# Designing a nanobody against a Pseudomonadota cupin, one mutation at a time

The target is a cupin from Pseudomonadota, possibly one domain of the full protein, and the binder is a nanobody.

Target sequence: MSTKALAYSQVSPEVIEKFSPPDTLVKGNPKQKVHSFYAANNANFRTGIWEGEVGAYRLEFPAGKHEFFVLKTGEVKVHSDDGSVVTISEGEACVLPGGFKGVFEITKYAAKHFVVLEQA

Starting nanobody: QVQLQESGGGLVQAGGSLRLSCAASGNKSDLRMMGWYRQAPGKEREFVAAILGGDVTLYADSVKGRFTISRDNAKNTVYLQMNSLKPEDTAVYYCASLIARYWGQGTQVTVSS

Modelled complex:
Amino acid sequence: MSTKALAYSQVSPEVIEKFSPPDTLVKGNPKQKVHSFYAANNANFRTGIWEGEVGAYRLEFPAGKHEFFVLKTGEVKVHSDDGSVVTISEGEACVLPGGFKGVFEITKYAAKHFVVLEQA
Amino acid sequence: QVQLQESGGGLVQAGGSLRLSCAASGNKSDLRMMGWYRQAPGKEREFVAAILGGDVTLYADSVKGRFTISRDNAKNTVYLQMNSLKPEDTAVYYCASLIARYWGQGTQVTVSS
């Protein structure tokens, strides 16, 4: 029976370190850590904690991929291809909607709670 | 489809200045985020500067305070003003469209001591 609420304190997450593909890099080569706490629907719905070093890279979501995040620490700037920019500080939330294209800039070592939905 | 033509490179003494230009053409959306990269012999290409949407600028730490990226949207031209040049700035400088992930042919900058 797996229908109970899961507090993150009760979960031992899988941790994956990764780098963005080289052709997406803008500034630096920031290492990322993904702490995977929950996944459902063949990993199309997943939640966890992400950490990232200072740097910047292109981020391009397919139309069916959406991400919600709340920044735990640090600071990020999200530069949309349409020319707008938003700065996300500690405690603030952001949605990266399906089809989002832009530059994700990490201005201070950052950590975020994230939720990703991918639709077929 | 994006075309990028760099100019303004050359030989300059240490402490001098150069201004690089990049004439760009192609889909306007592909030209909204532009950058400069450089590659010295035997080294990997490295980031120098970028100008993003809203004219937000980013710089490599090694050039911050010395180099300034700018653009003239009416002329579809991106500039890199390079001041206080050092011998370690010697490289081929490439203009880039960050959206199209395309680099020009490059212009040589040589800084002599």

The structures and binding outcomes described here are all computed, and none has been measured in the lab. Residues are numbered sequentially along each chain.

## G53L/L58V

Benchmarked against the starting design, our first reference, the G53L/L58V design is predicted to rank far lower for binding. Both sites lie in CDR2, the second binding loop. Gly53 only grazes the target's Gly83, and Leu58 lightly touches Val26, Ala56 and Glu105. With Leu53 and Val58, the model finds no placement it trusts. Leucine's bulk at 53 may be part of the problem, but the pair can't be separated. The reference stays.

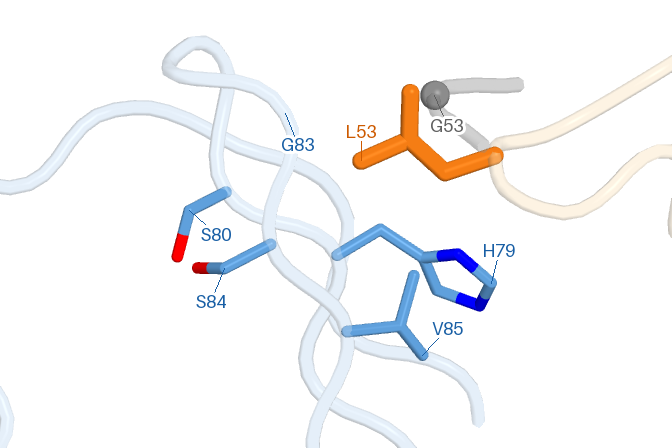
G53L, with the old side chain in gray, the new one in orange and target residues including His79, Gly83 and Val85 in blue. These views use one predicted model apiece and draw its polar contacts as dashes; the description keeps to bonds found in a majority of the models.

## G53S

In the G53S design, recognition of the target is predicted to be better. Where Gly53 made only a glancing contact, Ser53 packs against the target's His79 and Gly83, and its side chain hydrogen-bonds to the backbone of Ser80. A small polar group probably suits this spot because it adds a hydrogen bond with little extra bulk. Ser53 carries forward into the new reference.

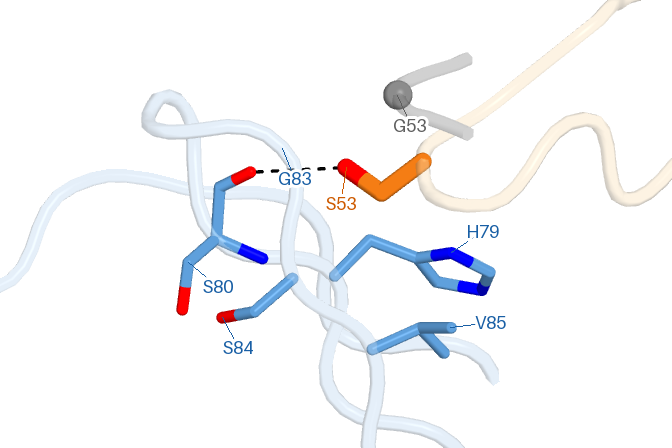
G53S, shown with the target's His79, Ser80 and Gly83.

## S53Y/L98I

Incorporating S53Y/L98I is predicted to reduce affinity sharply. In the reference, Ser53 has the contacts just described, while Leu98, in the CDR3 loop, offers a backbone hydrogen bond to the target's Arg58. The model can't settle on a pose for the double mutant. Tyrosine is far larger than serine, so crowding at 53 is a reasonable suspicion, though Ile98 could share the blame. The reference is unchanged.

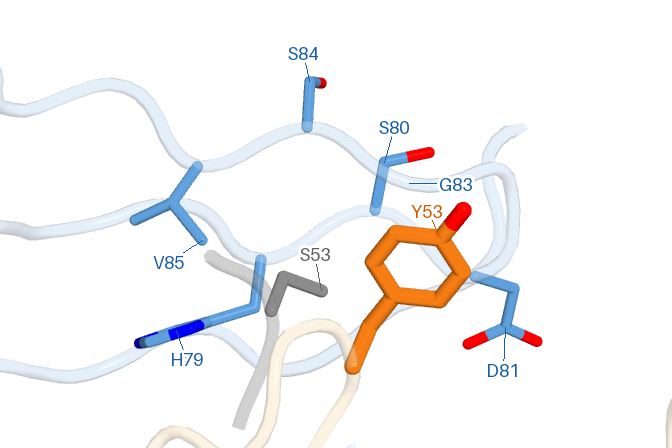
S53Y, shown with the target's His79, Ser80, Asp81 and Gly83.

## L58H

The L58H mutation is predicted to hurt binding badly. Leu58 in CDR2 packs on the target's Lys27; with His58, no reliable complex emerges. As this is a single mutation, the loss belongs to position 58. Histidine is more polar than leucine and may be a poorer partner for the largely hydrophobic side chain it replaces. Leu58 stays.

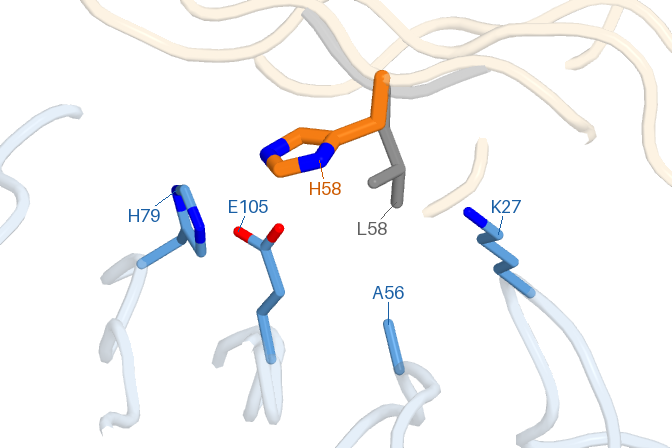
L58H, laid onto the earlier design's pose, with the target's Lys27, Ala56, His79 and Glu105.

## V56A/L98F

Benchmarked against the reference, the V56A/L98F design is predicted to rank lower for binding. Val56 in CDR2 packs on the target's His79, and the smaller Ala56 hardly reaches it. In CDR3, Phe98 packs on the target's Val26, but the backbone hydrogen bond from residue 98 to Arg58 is gone. Lost contact on His79 may contribute, though the two mutations can't be untangled here. The reference stays.

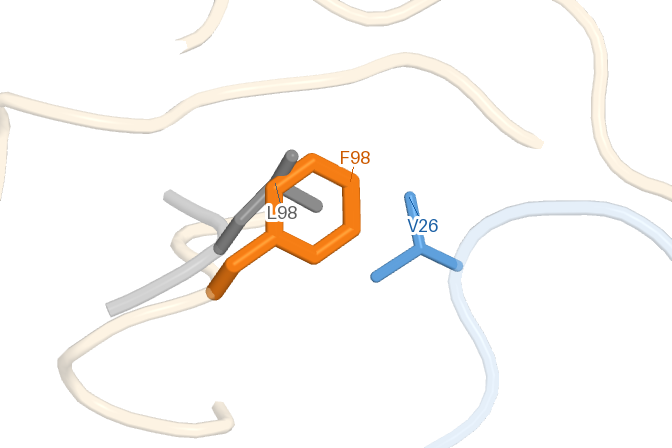
L98F, shown with the target's Val26.

## L52V/R101Y

In the L52V/R101Y design, recognition of the target is predicted to be much poorer. Leu52 in CDR2 packs on the target's His79. Arg101 in CDR3 forms salt bridges with Asp23 and Glu60, despite sitting near the like-charged Arg58. The variant has no dependable pose. Tyrosine can't replace arginine's positive charge, a plausible cause, but Val52 changes the design too. Neither mutation is kept.

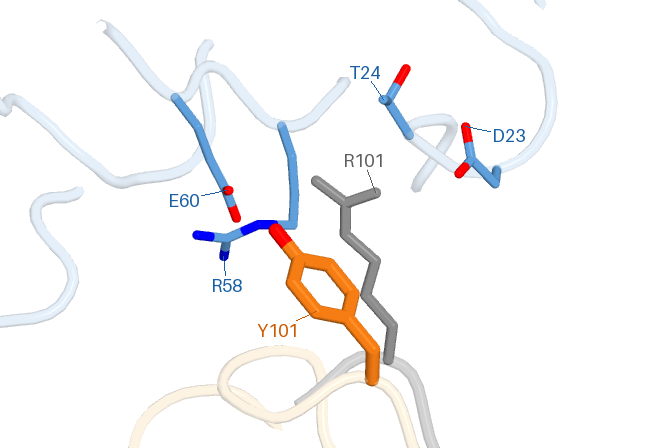
R101Y, laid onto the earlier design's pose, with the target's Asp23, Thr24, Arg58 and Glu60.

## L52Y

Incorporating L52Y alone is predicted to reduce affinity sharply. Leu52's packing on the target's His79 gives way to a complex the model can't place with confidence. Tyrosine brings both a larger ring and a polar hydroxyl, and either might be unwelcome here; this result can't say which. Leu52 remains in the reference.

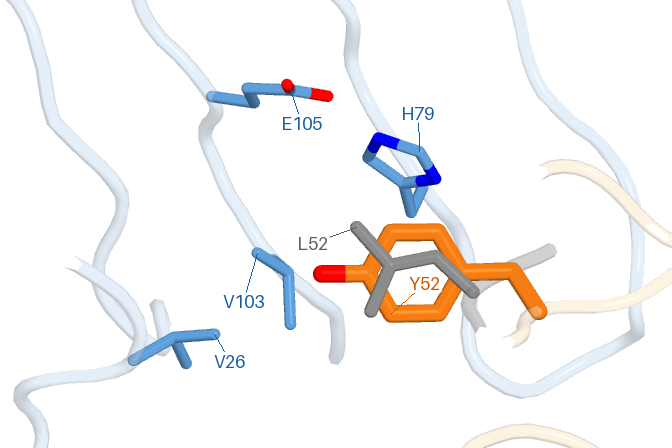
L52Y, shown with the target's Val26, His79, Val103 and Glu105.

## L58P/L98Y

The L58P/L98Y change is predicted to hurt binding severely. It removes Leu58, which packs on the target's Lys27, and Leu98, whose backbone hydrogen-bonds to Arg58. No credible pose remains. Proline is rigid and lacks leucine's flexible side chain, which may disturb CDR2, but the contribution of Tyr98 is unknown. The reference holds.

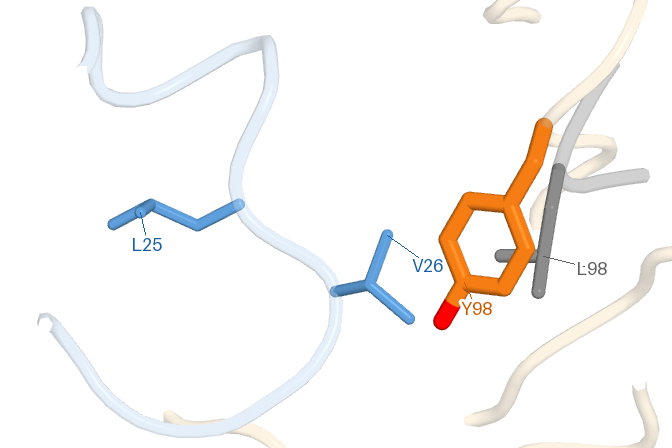
L98Y, shown with the target's Leu25 and Val26.

## Y59D/L98F

Benchmarked against the reference, the Y59D/L98F design is predicted to rank about equally for binding. Residue 59 in CDR2 keeps its backbone hydrogen bond to the target's Lys27 whether it is tyrosine or aspartate, which may be why the swap is tolerated. Phe98 adds packing on Val26 and keeps the backbone bond to Arg58. Elsewhere, the binder's Leu58 gains packing on Glu105, while Met33 loses His79 and Asp61 loses its salt bridge with Lys27. With no predicted gain, the reference stays.

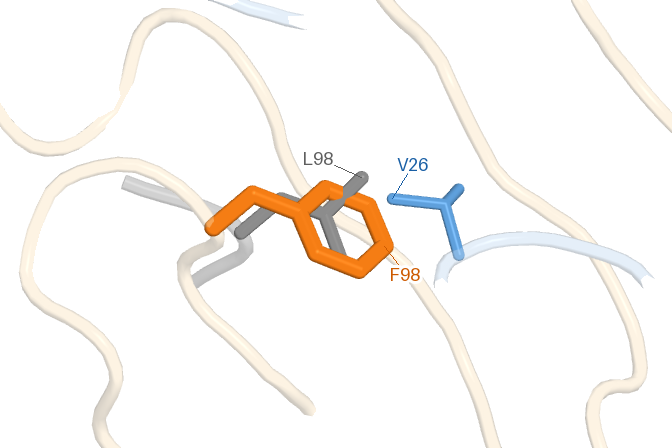
L98F, shown with the target's Val26.

## L58N/Y59K

In the L58N/Y59K design, recognition of the target is predicted to be far poorer. The reference has Leu58 packing on the target's Lys27 and Tyr59 bonding to the same residue through its backbone. The variant yields no trustworthy pose. Lys59 puts a positive charge near the positive Lys27, and Asn58 is more polar than leucine; either could hurt, and the pair doesn't reveal which does. Both are dropped.

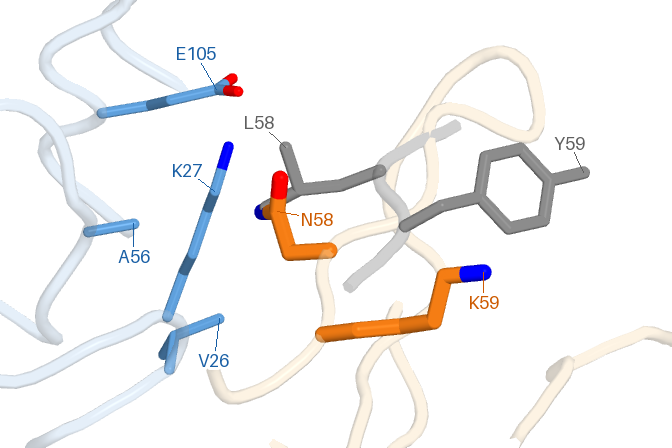
L58N/Y59K, shown with the target's Val26, Lys27, Ala56 and Glu105.

## R32Y

Incorporating R32Y is predicted to reduce affinity greatly. Arg32, in CDR1, packs on the target's Asp82 and uses its side chain to hydrogen-bond to the backbone of Asp81. Tyr32 still packs on Asp82 but loses that hydrogen bond, and Ser53's new packing on Ser84 doesn't compensate. Losing a positive charge beside two acidic residues likely matters too. Arg32 stays.

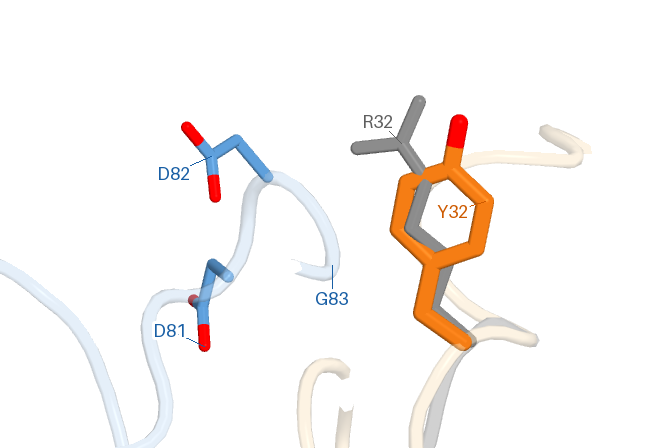
R32Y, shown with the target's Asp81, Asp82 and Gly83.

## S53D/R101S

The S53D/R101S change is predicted to hurt binding badly. Ser53 contacts the target's His79, Gly83 and Ser80, while Arg101 is paired with Asp23 and Glu60. The model no longer commits to a pose. Ser101 has no charge to offer those acids, and Asp53 adds a negative one near the acidic Asp81 and Asp82. Both are plausible causes, and neither is isolated. The reference is unchanged.

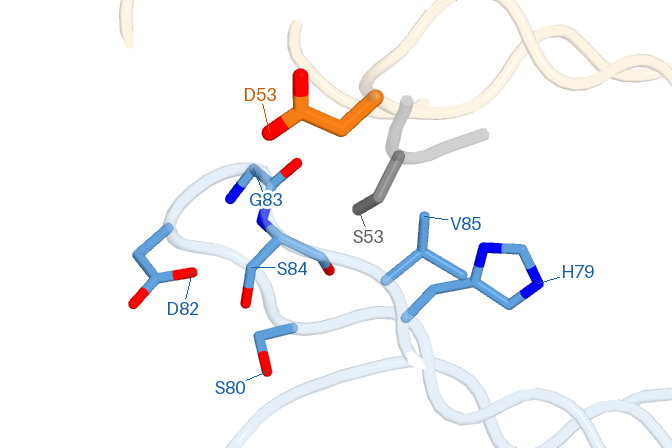
S53D, laid onto the earlier design's pose, with the target's His79, Ser80, Asp82 and Gly83.

## L52N/S53V

Benchmarked against the reference, the L52N/S53V design is predicted to rank far lower for binding. Asn52 trades Leu52's packing on the target's His79 for packing and a side-chain hydrogen bond at Gly83, the bond going to its backbone. Val53 loses serine's hydrogen bond to Ser80 and only skims Asp81, Asp82 and Gly83. Arg32 also loses its bond to Asp81, and both Met33 and Val56 leave His79. New packing by Val56 on Val85 and Leu58 on Glu105 doesn't make up for this, perhaps because so much contact with His79 has gone. The reference stays.

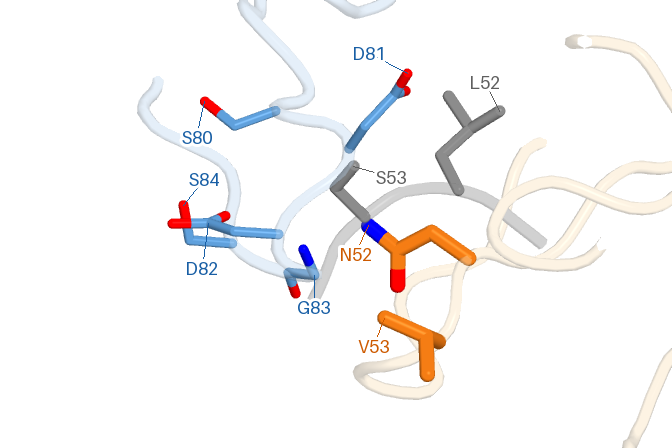
L52N/S53V, with the old binder laid onto the new pose and the target's Ser80, Asp81, Asp82 and Gly83.

## S29R/L52F

In the S29R/L52F design, recognition of the target is predicted to be better. Ser29 in CDR1 has no steady target contact, and Arg29 just brushes Asp81. Phe52 packs on His79 and also on Val103. Met33 gains packing on Ser80, and Leu58 on Glu105. A hydrophobic aromatic ring seems to suit position 52, where tyrosine failed, though Arg29 may also help. Both mutations enter the new reference.

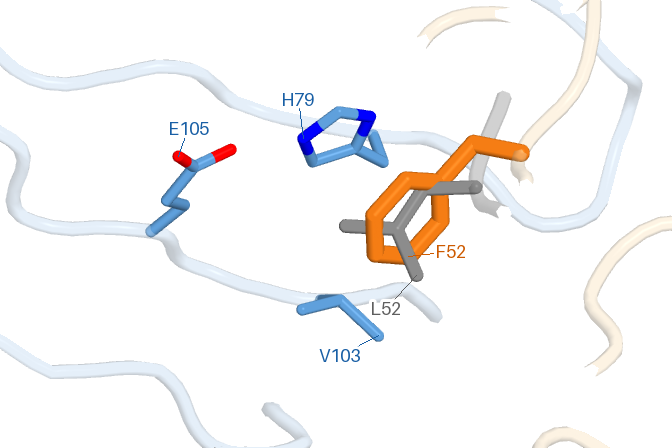
L52F, shown with the target's His79, Val103 and Glu105.

## M33N

Incorporating M33N is predicted to reduce affinity sharply. Met33 in CDR1 packs on the target's His79, Ser80 and Asp81; with Asn33, the model has no confidence in any complex. Asparagine is shorter and more polar, so it probably can't replace methionine's broad hydrophobic contact. Met33 stays.

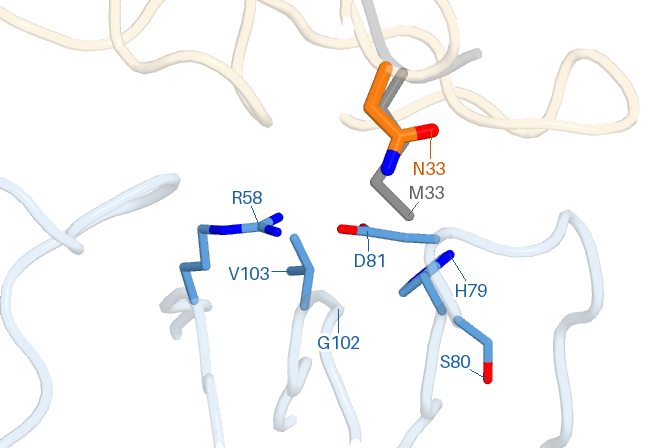
M33N, shown with the target's His79, Ser80, Asp81 and Val103.

## V56N/L58M

The V56N/L58M change is predicted to help binding. Asn56 replaces valine's packing on the target's His79 with a hydrogen bond to it, and packs on Val85. Met58 keeps leucine's contacts with Lys27 and Glu105 and adds Ala56. There are costs: Ser53 loses packing on Gly83 but gains a side-chain bond to Asp81's backbone, Asp61 loses its salt bridge with Lys27, Leu98 loses its backbone bond to Arg58, and Arg29 now sits near the like-charged Lys101. Methionine's long, flexible, hydrophobic side chain may suit position 58, but the two mutations share the credit. Both carry forward.

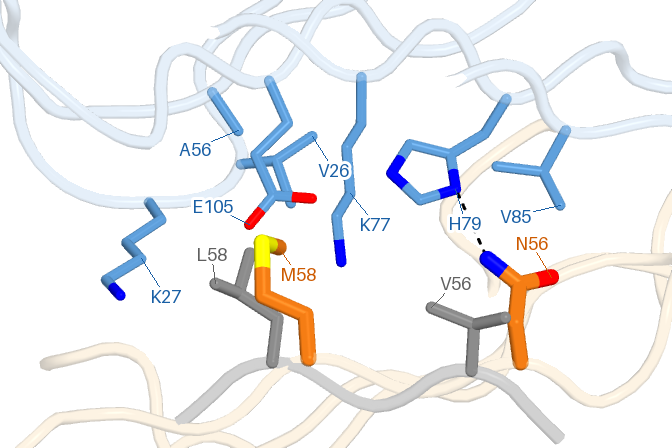
V56N/L58M, shown with the target's Lys27, Ala56, His79, Val85 and Glu105.

## F52D/I99Y

Benchmarked against the reference, the F52D/I99Y design is predicted to rank far lower for binding. Phe52 packs on the target's His79 and Val103, and Ile99 in CDR3 packs on Asp81. The double mutant has no pose worth reading. Replacing a hydrophobic ring with a charged aspartate is a likely cause, though Tyr99 may add to the damage. The reference holds.

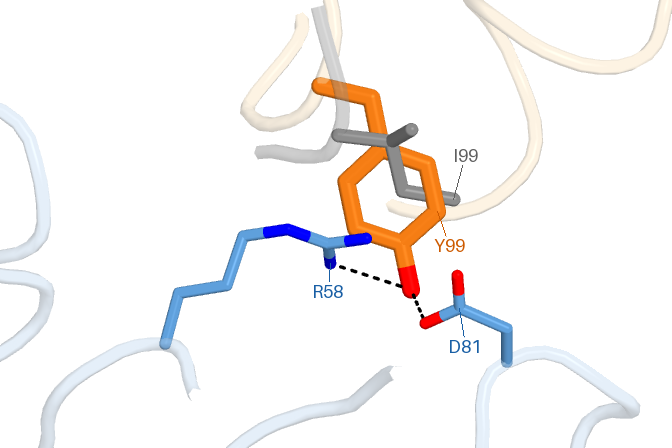
I99Y, shown with the target's Arg58 and Asp81.

## G54T/L98D

In the G54T/L98D design, recognition of the target is predicted to be much poorer. Gly54 in CDR2 and Leu98 in CDR3 make only light contacts, with the target's Gly83 and with Val26 and Arg58 respectively. Even so, the variant has no convincing pose. Such slight contacts don't explain so large a loss, and the pair leaves its source open. Neither mutation is kept.

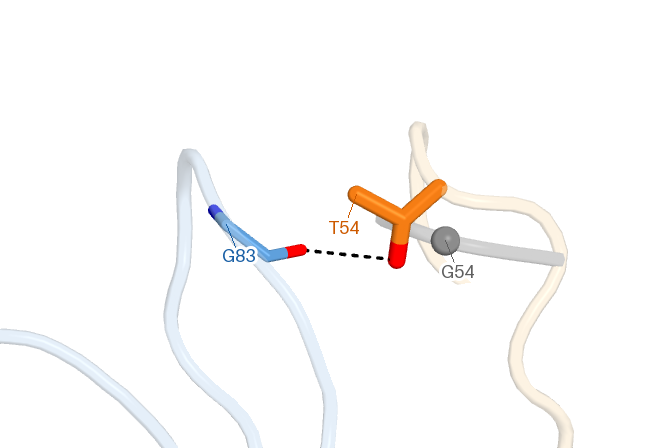
G54T, shown with the target's Gly83.

## L98K

Incorporating L98K is predicted to reduce affinity. Lys98 does gain a side-chain hydrogen bond to the backbone of the target's Leu25. Met33 gains packing on Val26, Arg32 packs on Asp81, and Ser53 bonds to Gly83's backbone. But Met33 gives up His79 and Asp81, and Ile99 also leaves Asp81. The added positive charge near Arg58 may be unhelpful. Leu98 stays.

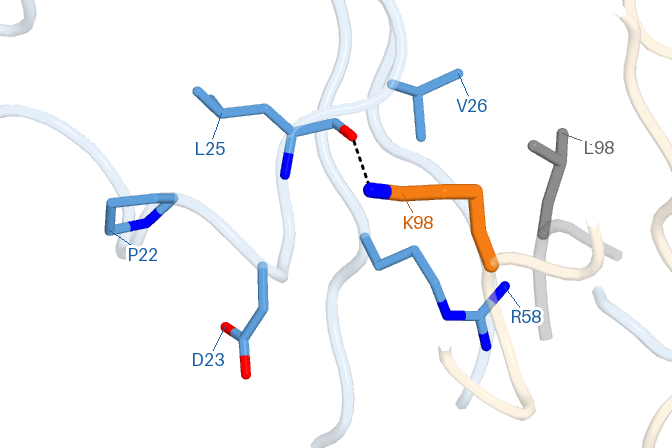
L98K, shown with the target's Asp23, Leu25, Val26 and Arg58.

## The best design

The best design overall is the V56N/L58M design, which also carries G53S and S29R/L52F. It is predicted to bind far better than the starting nanobody, and the model is confident in its interface.

Final sequence: QVQLQESGGGLVQAGGSLRLSCAASGNKRDLRMMGWYRQAPGKEREFVAAIFSGDNTMYADSVKGRFTISRDNAKNTVYLQMNSLKPEDTAVYYCASLIARYWGQGTQVTVSS

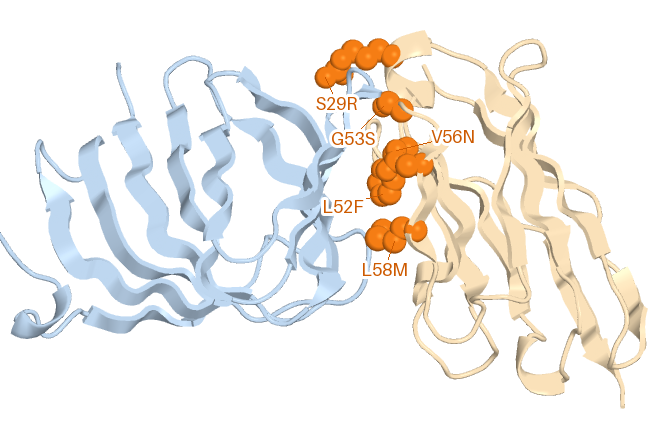
The whole final complex, with the target in pale blue, the binder in pale orange and the side chains that differ from the start as orange spheres.

## What this target wants from a binder

The predictions favor a hydrophobic core facing the target's His79 and Val103. Position 33 wants methionine, and position 52 favors phenylalanine; tyrosine alone fails there, and the polar or charged replacements, tested in pairs, fare badly too. Position 58 appears to want a flexible hydrophobic side chain, leucine or better methionine, whereas histidine fails alone and valine, proline and asparagine fail in company.

Around that core, small and polar wins at position 53. Serine is the clear choice, while larger or charged substitutes all accompany losses. Asparagine at 56 looks favorable for its hydrogen bond to His79, though it arrived with Met58.

Charge should answer charge. Arg32 matters beside Asp81 and Asp82. Arg101 pairs with Asp23 and Glu60, and both designs that remove it do far worse, though never as its only change. In the final model Arg29 forms a salt bridge with Asp81, but its own benefit was never isolated.

Position 59 contacts Lys27 through its backbone, so its side chain may have some freedom, though lysine is a doubtful choice. At 98, no replacement improves on leucine: lysine alone is worse, and phenylalanine at best breaks even. The safest course the predictions suggest is to protect the hydrophobic core and the arginines, and to avoid bulk at 53 and polar groups at 33 and 58.